# A nanobody against a STAS/SEC14 domain-containing protein

The target, a STAS/SEC14 domain-containing protein from Gammaproteobacteria: MKGQITITHEGDHIKVLADGEKSYQFAEALWSQVIDECQKNQCFNVLGIATTTVPIETYDALEMADLFERLEIDGQYRIAWVEMNPEAYRTIFFIESVLSNRGLPGRVFLEVEEARNWLLKASHS

The starting nanobody: QVQLVESGGGSVQAGGSLRLSCAASGSTSSIDIMGWFRQAPGKEREGVAALIVFNGRTYYADSVKGRFTVSLDNAKNTVYLQMNSLKPEDTALYYCAAITEFYSKLLDPSKYDYWGQGTQVTVSA

Co-folded model of the target and the binder:
């Protein structure tokens, strides 16, 4: 997975650029690294951007909710995830619903500008 | 700060090829997107091609798909626009541009922060 994930702290949020499949192994690696970076920088606003899309059938929404719970990704995190591909967006939107029903964080967007505005609304520049 | 310098423009007959170069200098590690734009006399500036630095993924305006190729040489901090099968309607001043903050609309000139001086491409019938 070299060159598939970039995570940077940008002051008021953690920026994640992702390119690769949405397999459970990829998701576990990605979110573990994101959590580590959030804790290191004491910044819990996350803007994730999927620059390519892979089939979602490699993991399901219940497994993602279980992963979030296992990694202790809870309400202290504010997470905006952007799927630039409309087909991938529809699939990922199911995951948002499962997370929300369990009180877990995560909201999905098609547009980076919308996601950034939602994520940083309370911290207005 | 980022500086962009284009080269490679010139005059060519229809059906010919040109390769434009854009050398980036300064804080180049902060660049998320590189783009090529063009402006013909009496027309608004339009997006031609863009490249996401993170993964090399490329985007093209419909009018140039299959004829133009954007690429990046990381070692030289240089982005190229290979223009093949040139038509008189490709005649324009061509600009290199860069964004240091990710946006969804990759061919929207209003989203780009840094611009080169432009290089003229003239295609004769």
């Amino acid at each position: 997975m070299k060159g598939q994930i970039t995570i940077t702290h940008e002051g008021d949020h953690i920026k994640v650029l992702a390119d690769g499949e949405k397999s459970y192994q990829f998701a576990e690696a990605l979110w573990s690294q994101v959590i580590d970076e959030c804790q290191k920088n004491q910044c819990f606003n996350v803007l994730g951007i999927a620059t390519t899309t892979v089939p979602i059938e490699t993991y399901d929404a219940l497994e993602m909710a279980d992963l979030f719970e296992r990694l202790e990704i809870d309400g202290q995190y504010r997470i905006a995830w952007v799927e630039m591909n409309p087909e991938a967006y529809r699939t990922i939107f199911f995951i948002e619903s499962v997370l929300s029903n369990r009180g877990l964080p995560g909201r999905v967007f098609l547009e980076v500008e919308e996601a950034r505005n939602w994520l940083l609304k309370a911290s207005h520049s | 700060q980022v500086q962009l310098v284009e080269s490679g423009g010139g005059s060519v007959q229809a059906g010919g090829s040109l390769r434009l170069s854009c050398a980036a200098s300064g804080s180049t590690s902060s660049i998320d997107i590189m783009g090529w734009f063009r402006q013909a006399p009496g027309k608004e500036r339009e997006g031609v091609a863009a490249l996401i630095v993170f993964n090399g993924r490329t985007y093209y305006a419909d009018s140039v798909k299959g004829r133009f190729t954007v690429s990046l040489d990381n070692a030289k901090n240089t982005v190229y626009l290979q223009m093949n099968s040139l038509k008189p309607e490709d005649t324009a001043l061509y600009y290199c541009a860069a964004i240091t903050e990710f946006y969804s609309k990759l061919l929207d000139p209003s989203k780009y922060d840094y611009w080169g001086q432009g290089t003229q491409v003239t295609v004769s019938a």

## The site

The site combined the target's strand residues Gln4, Thr6, Lys15, Leu17, Ala18, Asp19 and Ile49 with loop residues Thr51 to Thr53, Met84, Leu110 and Glu111, and helical Val112, Glu113 and Arg116. The nanobody's CDR1 and CDR2 loops lay over the strands, while CDR3 reached toward the helix. Both chains are numbered sequentially, without an antibody scheme.

Every structure and binding outcome here came from computation, with nothing measured. Each substitution was made in the nanobody, starting from the best design so far.

## CDR2 and CDR3 across the site

In the first trial, incorporating N55Y+S104D was predicted to reduce affinity sharply. Asn55 in CDR2 had hydrogen-bonded to the target's Asp19 and Thr51, while Ser104 in CDR3 had touched Glu111 and hydrogen-bonded to the backbone of Val112. The variant could not be placed reliably on the target, and the effects of the added ring and added charge could not be separated.

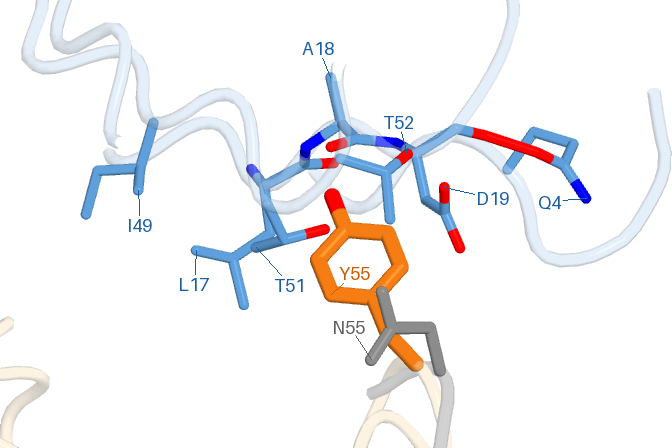
N55Y laid onto the earlier design's pose near target Asp19 and Thr51, with the old side chain gray, the new one orange and target residues blue. In every panel, a dashed line is a polar contact in that particular model; a bond that most other predictions lack is treated as absent in the text.

For predicted binding, R57T+F102S was highly detrimental. Arg57 in CDR2 had rested against the target's Thr52, and Phe102 in CDR3 had covered a largely hydrophobic patch formed by Leu17, Ile49, Thr51, Met84 and Val112. No dependable complex emerged. Serine could hardly cover the same surface, although the shortening at position 57 may also have mattered.

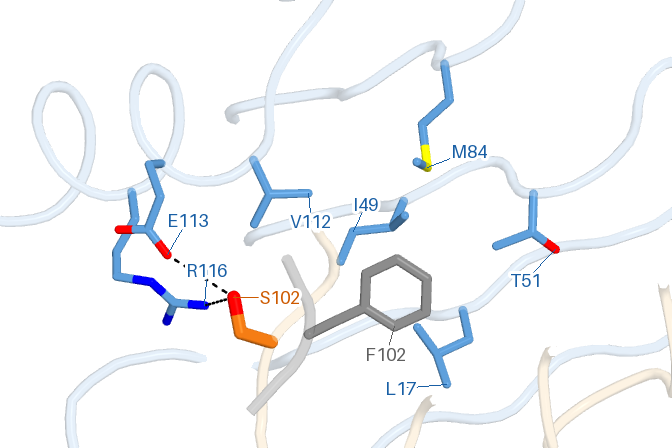
F102S among target Leu17, Ile49, Thr51, Met84 and Val112.

The computed affinity conferred by Y103T exceeded that of the starting design. Tyr103 in CDR3 had leaned on the target's Glu113, whereas threonine only grazed Val112. The contacts did not explain the gain, though a smaller, branched residue may have suited the loop's shape. Y103T was carried forward.

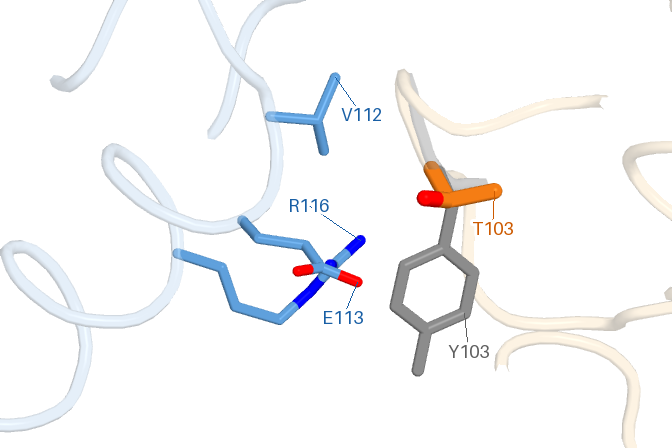
Y103T beside target Val112, Glu113 and Arg116.

Following D32S+F54Q, the nanobody was predicted to bind far more weakly. Asp32 in CDR1 had formed a salt bridge with the target's Lys15, and Phe54 in CDR2 had lain across Gln4 to Thr6 and Leu17 to Asp19. With both the charge and the flat ring removed, the binding mode became uncertain. Either loss could have been responsible.

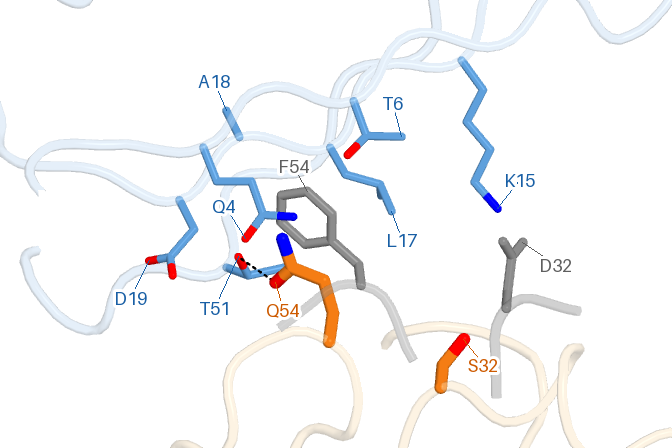
F54Q and D32S near target Gln4, Thr6, Lys15, Leu17 and Asp19.

The nanobody carrying S104L fell far short of the best design so far in modelled binding, and had no well-defined position on the target. Leucine lacks the hydroxyl with which serine could engage the backbone of the target's Val112. That lone change suggested a need for a compact polar group here.

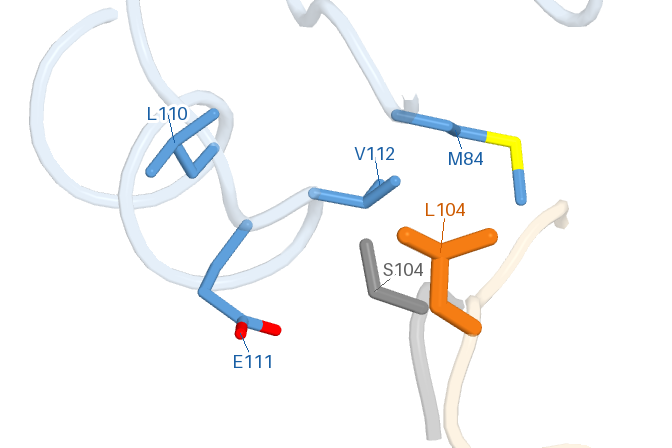
S104L beside target Met84, Leu110, Glu111 and Val112.

Incorporating F54N+K105Y was expected to cut affinity severely. The pair removed the Phe54 ring from the target's strands and the charge that had linked CDR3's Lys105 to the target's Glu111. No trustworthy arrangement was found. Asparagine offers little nonpolar surface and tyrosine cannot form a salt bridge, so both were plausible causes.

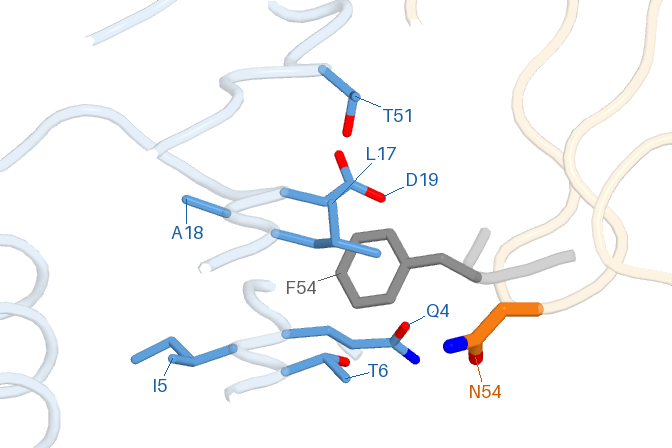
F54N over target Gln4, Ile5, Thr6, Leu17, Ala18 and Asp19.

## The hydrophobic patch and its neighbors

As far as predicted binding went, F102L was detrimental. Of the patch that phenylalanine had covered, leucine reached only the target's Ile49, and the hydrogen bond from this position's backbone to Arg116 disappeared. Neighboring contacts shifted too: the nanobody's Glu101 met Val112, Thr103 hydrogen-bonded to Glu111, and Ser104 touched Met84 while losing Glu111 and its bond to Val112. Hydrophobicity alone was apparently insufficient without the breadth of the ring.

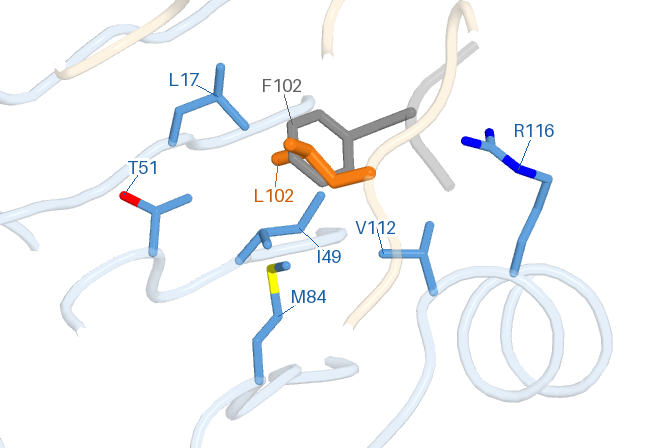
F102L amid target Leu17, Ile49, Thr51, Met84, Val112 and Arg116.

The modelled affinity conferred by D32W+N55Q trailed that of the best design so far by a wide margin. Tryptophan put a bulky, neutral ring in place of the partner of the target's Lys15, and glutamine lengthened the amide that had bonded to Asp19 and Thr51. The resulting complex was too uncertain to show which mattered more.

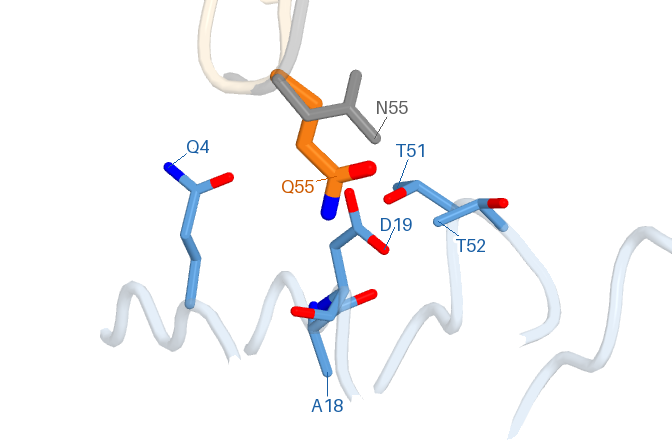
N55Q laid onto the earlier design's pose near target Asp19, Thr51 and Thr52.

Following F54M+N55T, the nanobody was computed to bind more weakly, a plain loss though not a drastic one. Methionine kept nonpolar character where the ring had met the target's strands, and threonine offered a shorter polar group where asparagine had met Asp19 and Thr51. Retaining some of the chemistry may have softened the loss, but the placement was too doubtful to tell.

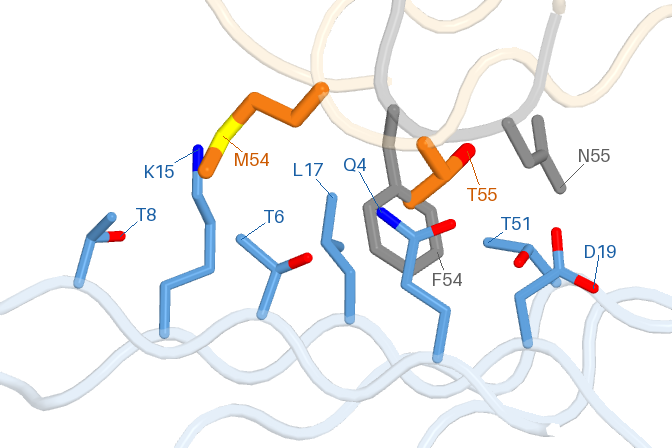
F54M and N55T near target Gln4, Thr6, Leu17, Asp19 and Thr51.

The nanobody carrying R57K+F102Y greatly underperformed the best design so far in the predictions, and found no secure placement. Both changes looked conservative. Lysine, however, lacks the guanidinium group of Arg57, a residue that by then hydrogen-bonded to the target's Thr52. Tyrosine added a hydroxyl that may have been hard to accommodate in the hydrophobic patch.

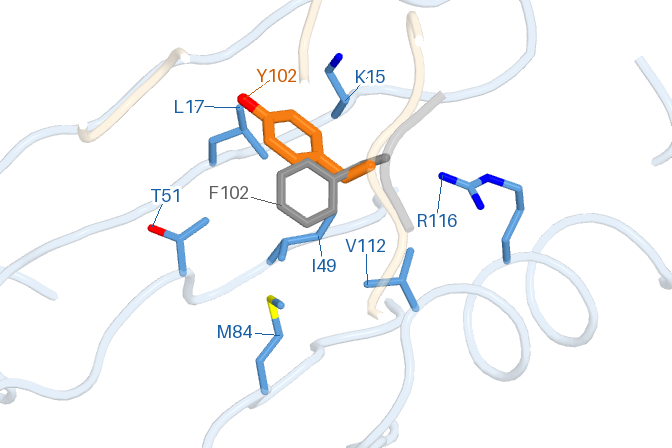
F102Y laid onto the earlier design's pose among target Leu17, Ile49, Met84 and Val112.

Incorporating S104G was predicted to reduce affinity greatly, and left the binding mode unresolved. Glycine removed the side chain that had sat against the target's Glu111 and Val112, and probably loosened the loop. Since both leucine and glycine had fared badly, the shared loss of a polar group was a likelier explanation than bulk alone.

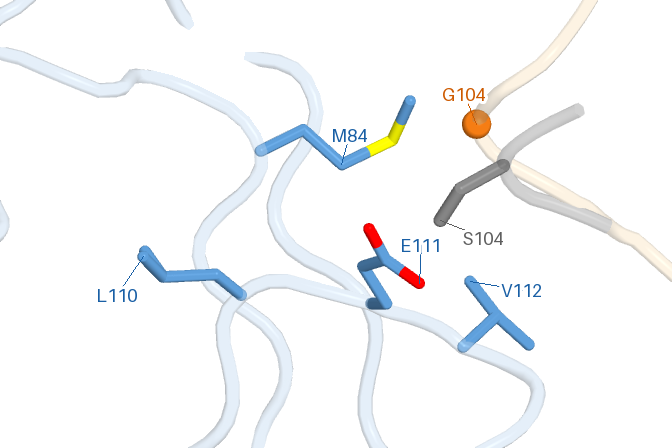
S104G next to target Met84, Leu110, Glu111 and Val112.

For computed binding, R57Y+F102Y was strongly detrimental, again without a credible complex. This time an uncharged ring replaced the arginine beside the target's Thr52. Tyr102 was common to this trial and the R57K pair, which cast suspicion on its hydroxyl, but both variants had also lost Arg57.

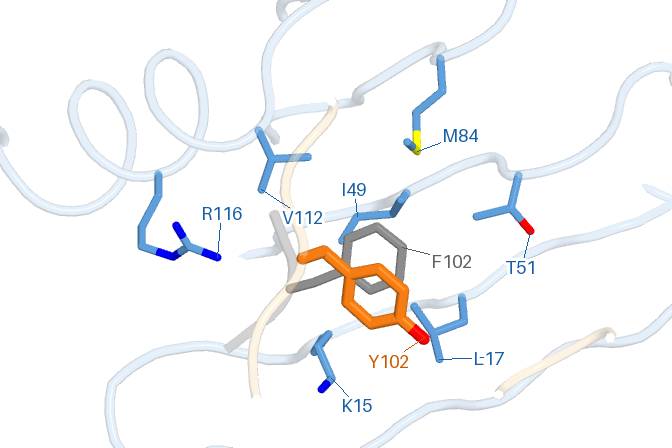
F102Y with target Lys15, Leu17, Ile49, Thr51, Met84 and Val112.

## The charged rim of the site

The predicted affinity conferred by K111Y roughly equalled that of the best design so far. The nanobody's Lys111, late in CDR3, had formed a salt bridge with the target's Glu113, and tyrosine rested against the same residue instead. Either the ring compensated or the bridge had contributed little. Lysine was retained.

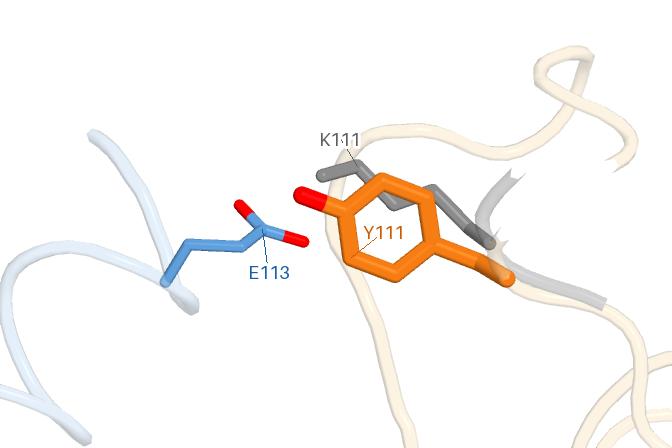
K111Y beside target Glu113.

Following N55A+S104D, the nanobody was predicted to bind far more strongly. Ala55 gave up asparagine's hydrogen bonds but still touched the target's Asp19, while Phe54 lost contact with Thr6. Asp104 preserved the hydrogen bond to the Val112 backbone and fitted against Met84, Glu111 and Val112. A carboxylate can accept a bond from a backbone NH, which may have outweighed repulsion from Glu111.

Neither substitution was tested alone, and both were carried forward. S104D had also appeared in the first trial, so that loss probably reflected the bulky Tyr55, although Y103T had been added in between.

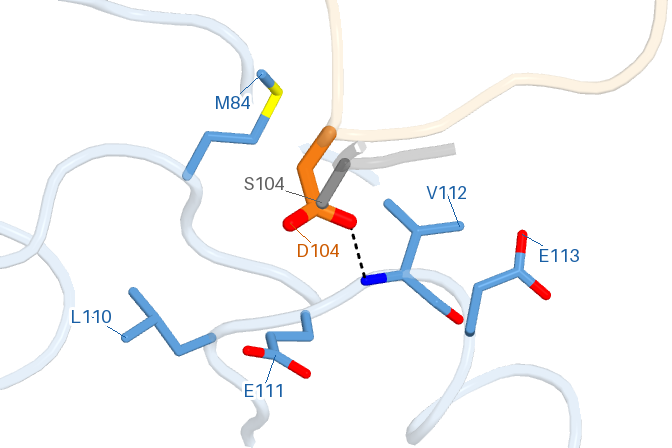
S104D among target Met84, Leu110, Glu111, Val112 and Glu113.

The nanobody carrying I99N+E101S outperformed the best design so far in modelled binding. Position 99 in CDR3 made no lasting contact with the target before or after. Glu101 had formed a salt bridge with the target's Arg116, whereas Ser101 hydrogen-bonded to it through the nanobody's backbone. The bridge was thus dispensable in this pair, though the contacts did not reveal which change brought the gain. Both were kept.

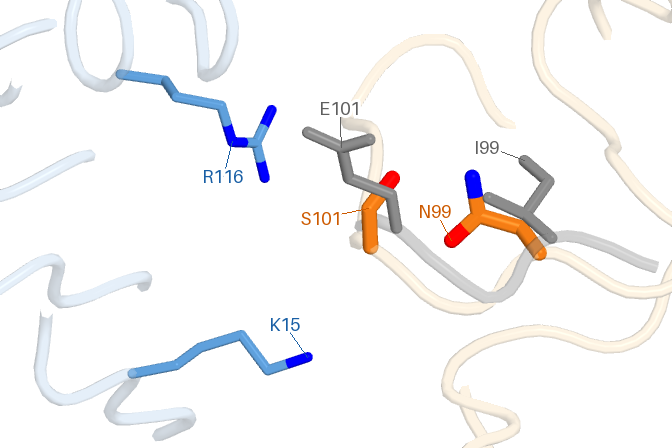
E101S and I99N with target Lys15 and Arg116.

Incorporating D104F was computed to lower affinity steeply. The ring reached the target's Ile49, Val82 and Glu83 as well as Met84 and Val112, but the hydrogen bond to the Val112 backbone vanished. The nanobody's Phe102 also lost Met84, and Lys105 lost its salt bridge with Glu111. The new contacts seemed to come at the expense of more useful ones.

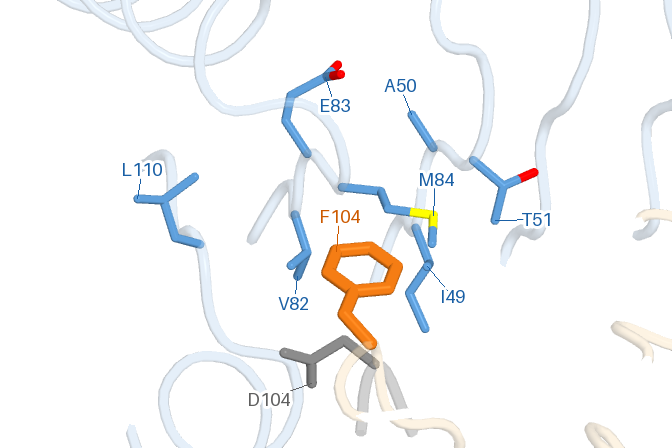
D104F near target Ile49, Val82, Glu83 and Met84.

As far as predicted binding went, A55N+F102L was very detrimental. It restored asparagine beside the target's Asp19 and removed the ring from the hydrophobic patch, leaving no convincing complex. F102L had already been harmful alone, so the loss did not establish that alanine was better than asparagine at position 55.

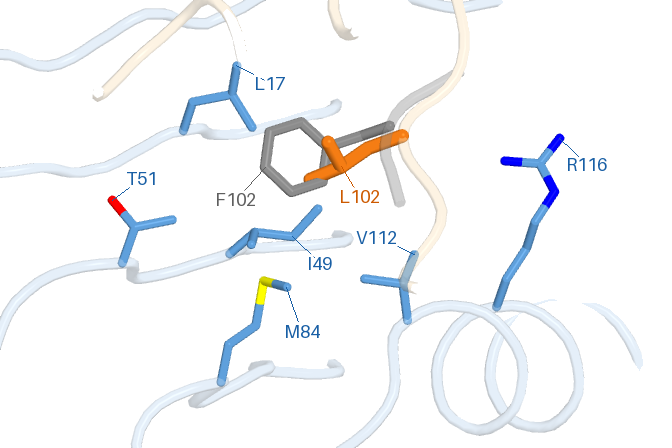
F102L facing target Leu17, Ile49, Thr51, Met84 and Val112.

## The assembled interface

The best design overall carried N55A+I99N+E101S+Y103T+S104D: QVQLVESGGGSVQAGGSLRLSCAASGSTSSIDIMGWFRQAPGKEREGVAALIVFAGRTYYADSVKGRFTVSLDNAKNTVYLQMNSLKPEDTALYYCAANTSFTDKLLDPSKYDYWGQGTQVTVSA

It was predicted to bind far better than the starting nanobody, with a confidently modelled interface. Its Arg57, though never replaced in the retained designs, now formed a salt bridge with the target's Asp19 and hydrogen bonds to Thr53 and the Thr51 backbone. Its Phe54 touched Thr6 again and also reached Thr51.

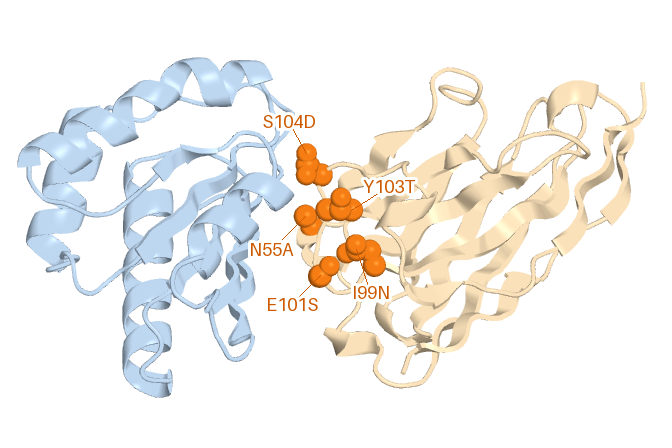
The final complex, with the target pale blue, the nanobody pale orange and side chains that differ from the start as orange spheres.

## What the target wants from a binder

The predictions favored phenylalanine at nanobody position 102, spanning the target's Leu17, Ile49, Thr51, Met84 and Val112, and a compact polar residue at 104 to hydrogen-bond to the Val112 backbone. Aspartate served there in the best design. Single substitutions argued against leucine at 102 and against leucine, glycine or phenylalanine at 104.

Evidence from paired substitutions, necessarily less direct, favored keeping Phe54 over the target's strands, along with Asp32, Arg57 and Lys105 opposite the target's Lys15, Asp19 and Glu111. It also counted against serine or tyrosine at 102 and large side chains at 55.

Around these anchors, the predictions favored threonine over tyrosine at nanobody position 103 and, in combination with other changes, Ala55, Asn99 and Ser101. Position 111 accepted either lysine or tyrosine. They gave no support to adding bulk for extra contact where it displaced the backbone hydrogen bond or disturbed the neighboring anchors.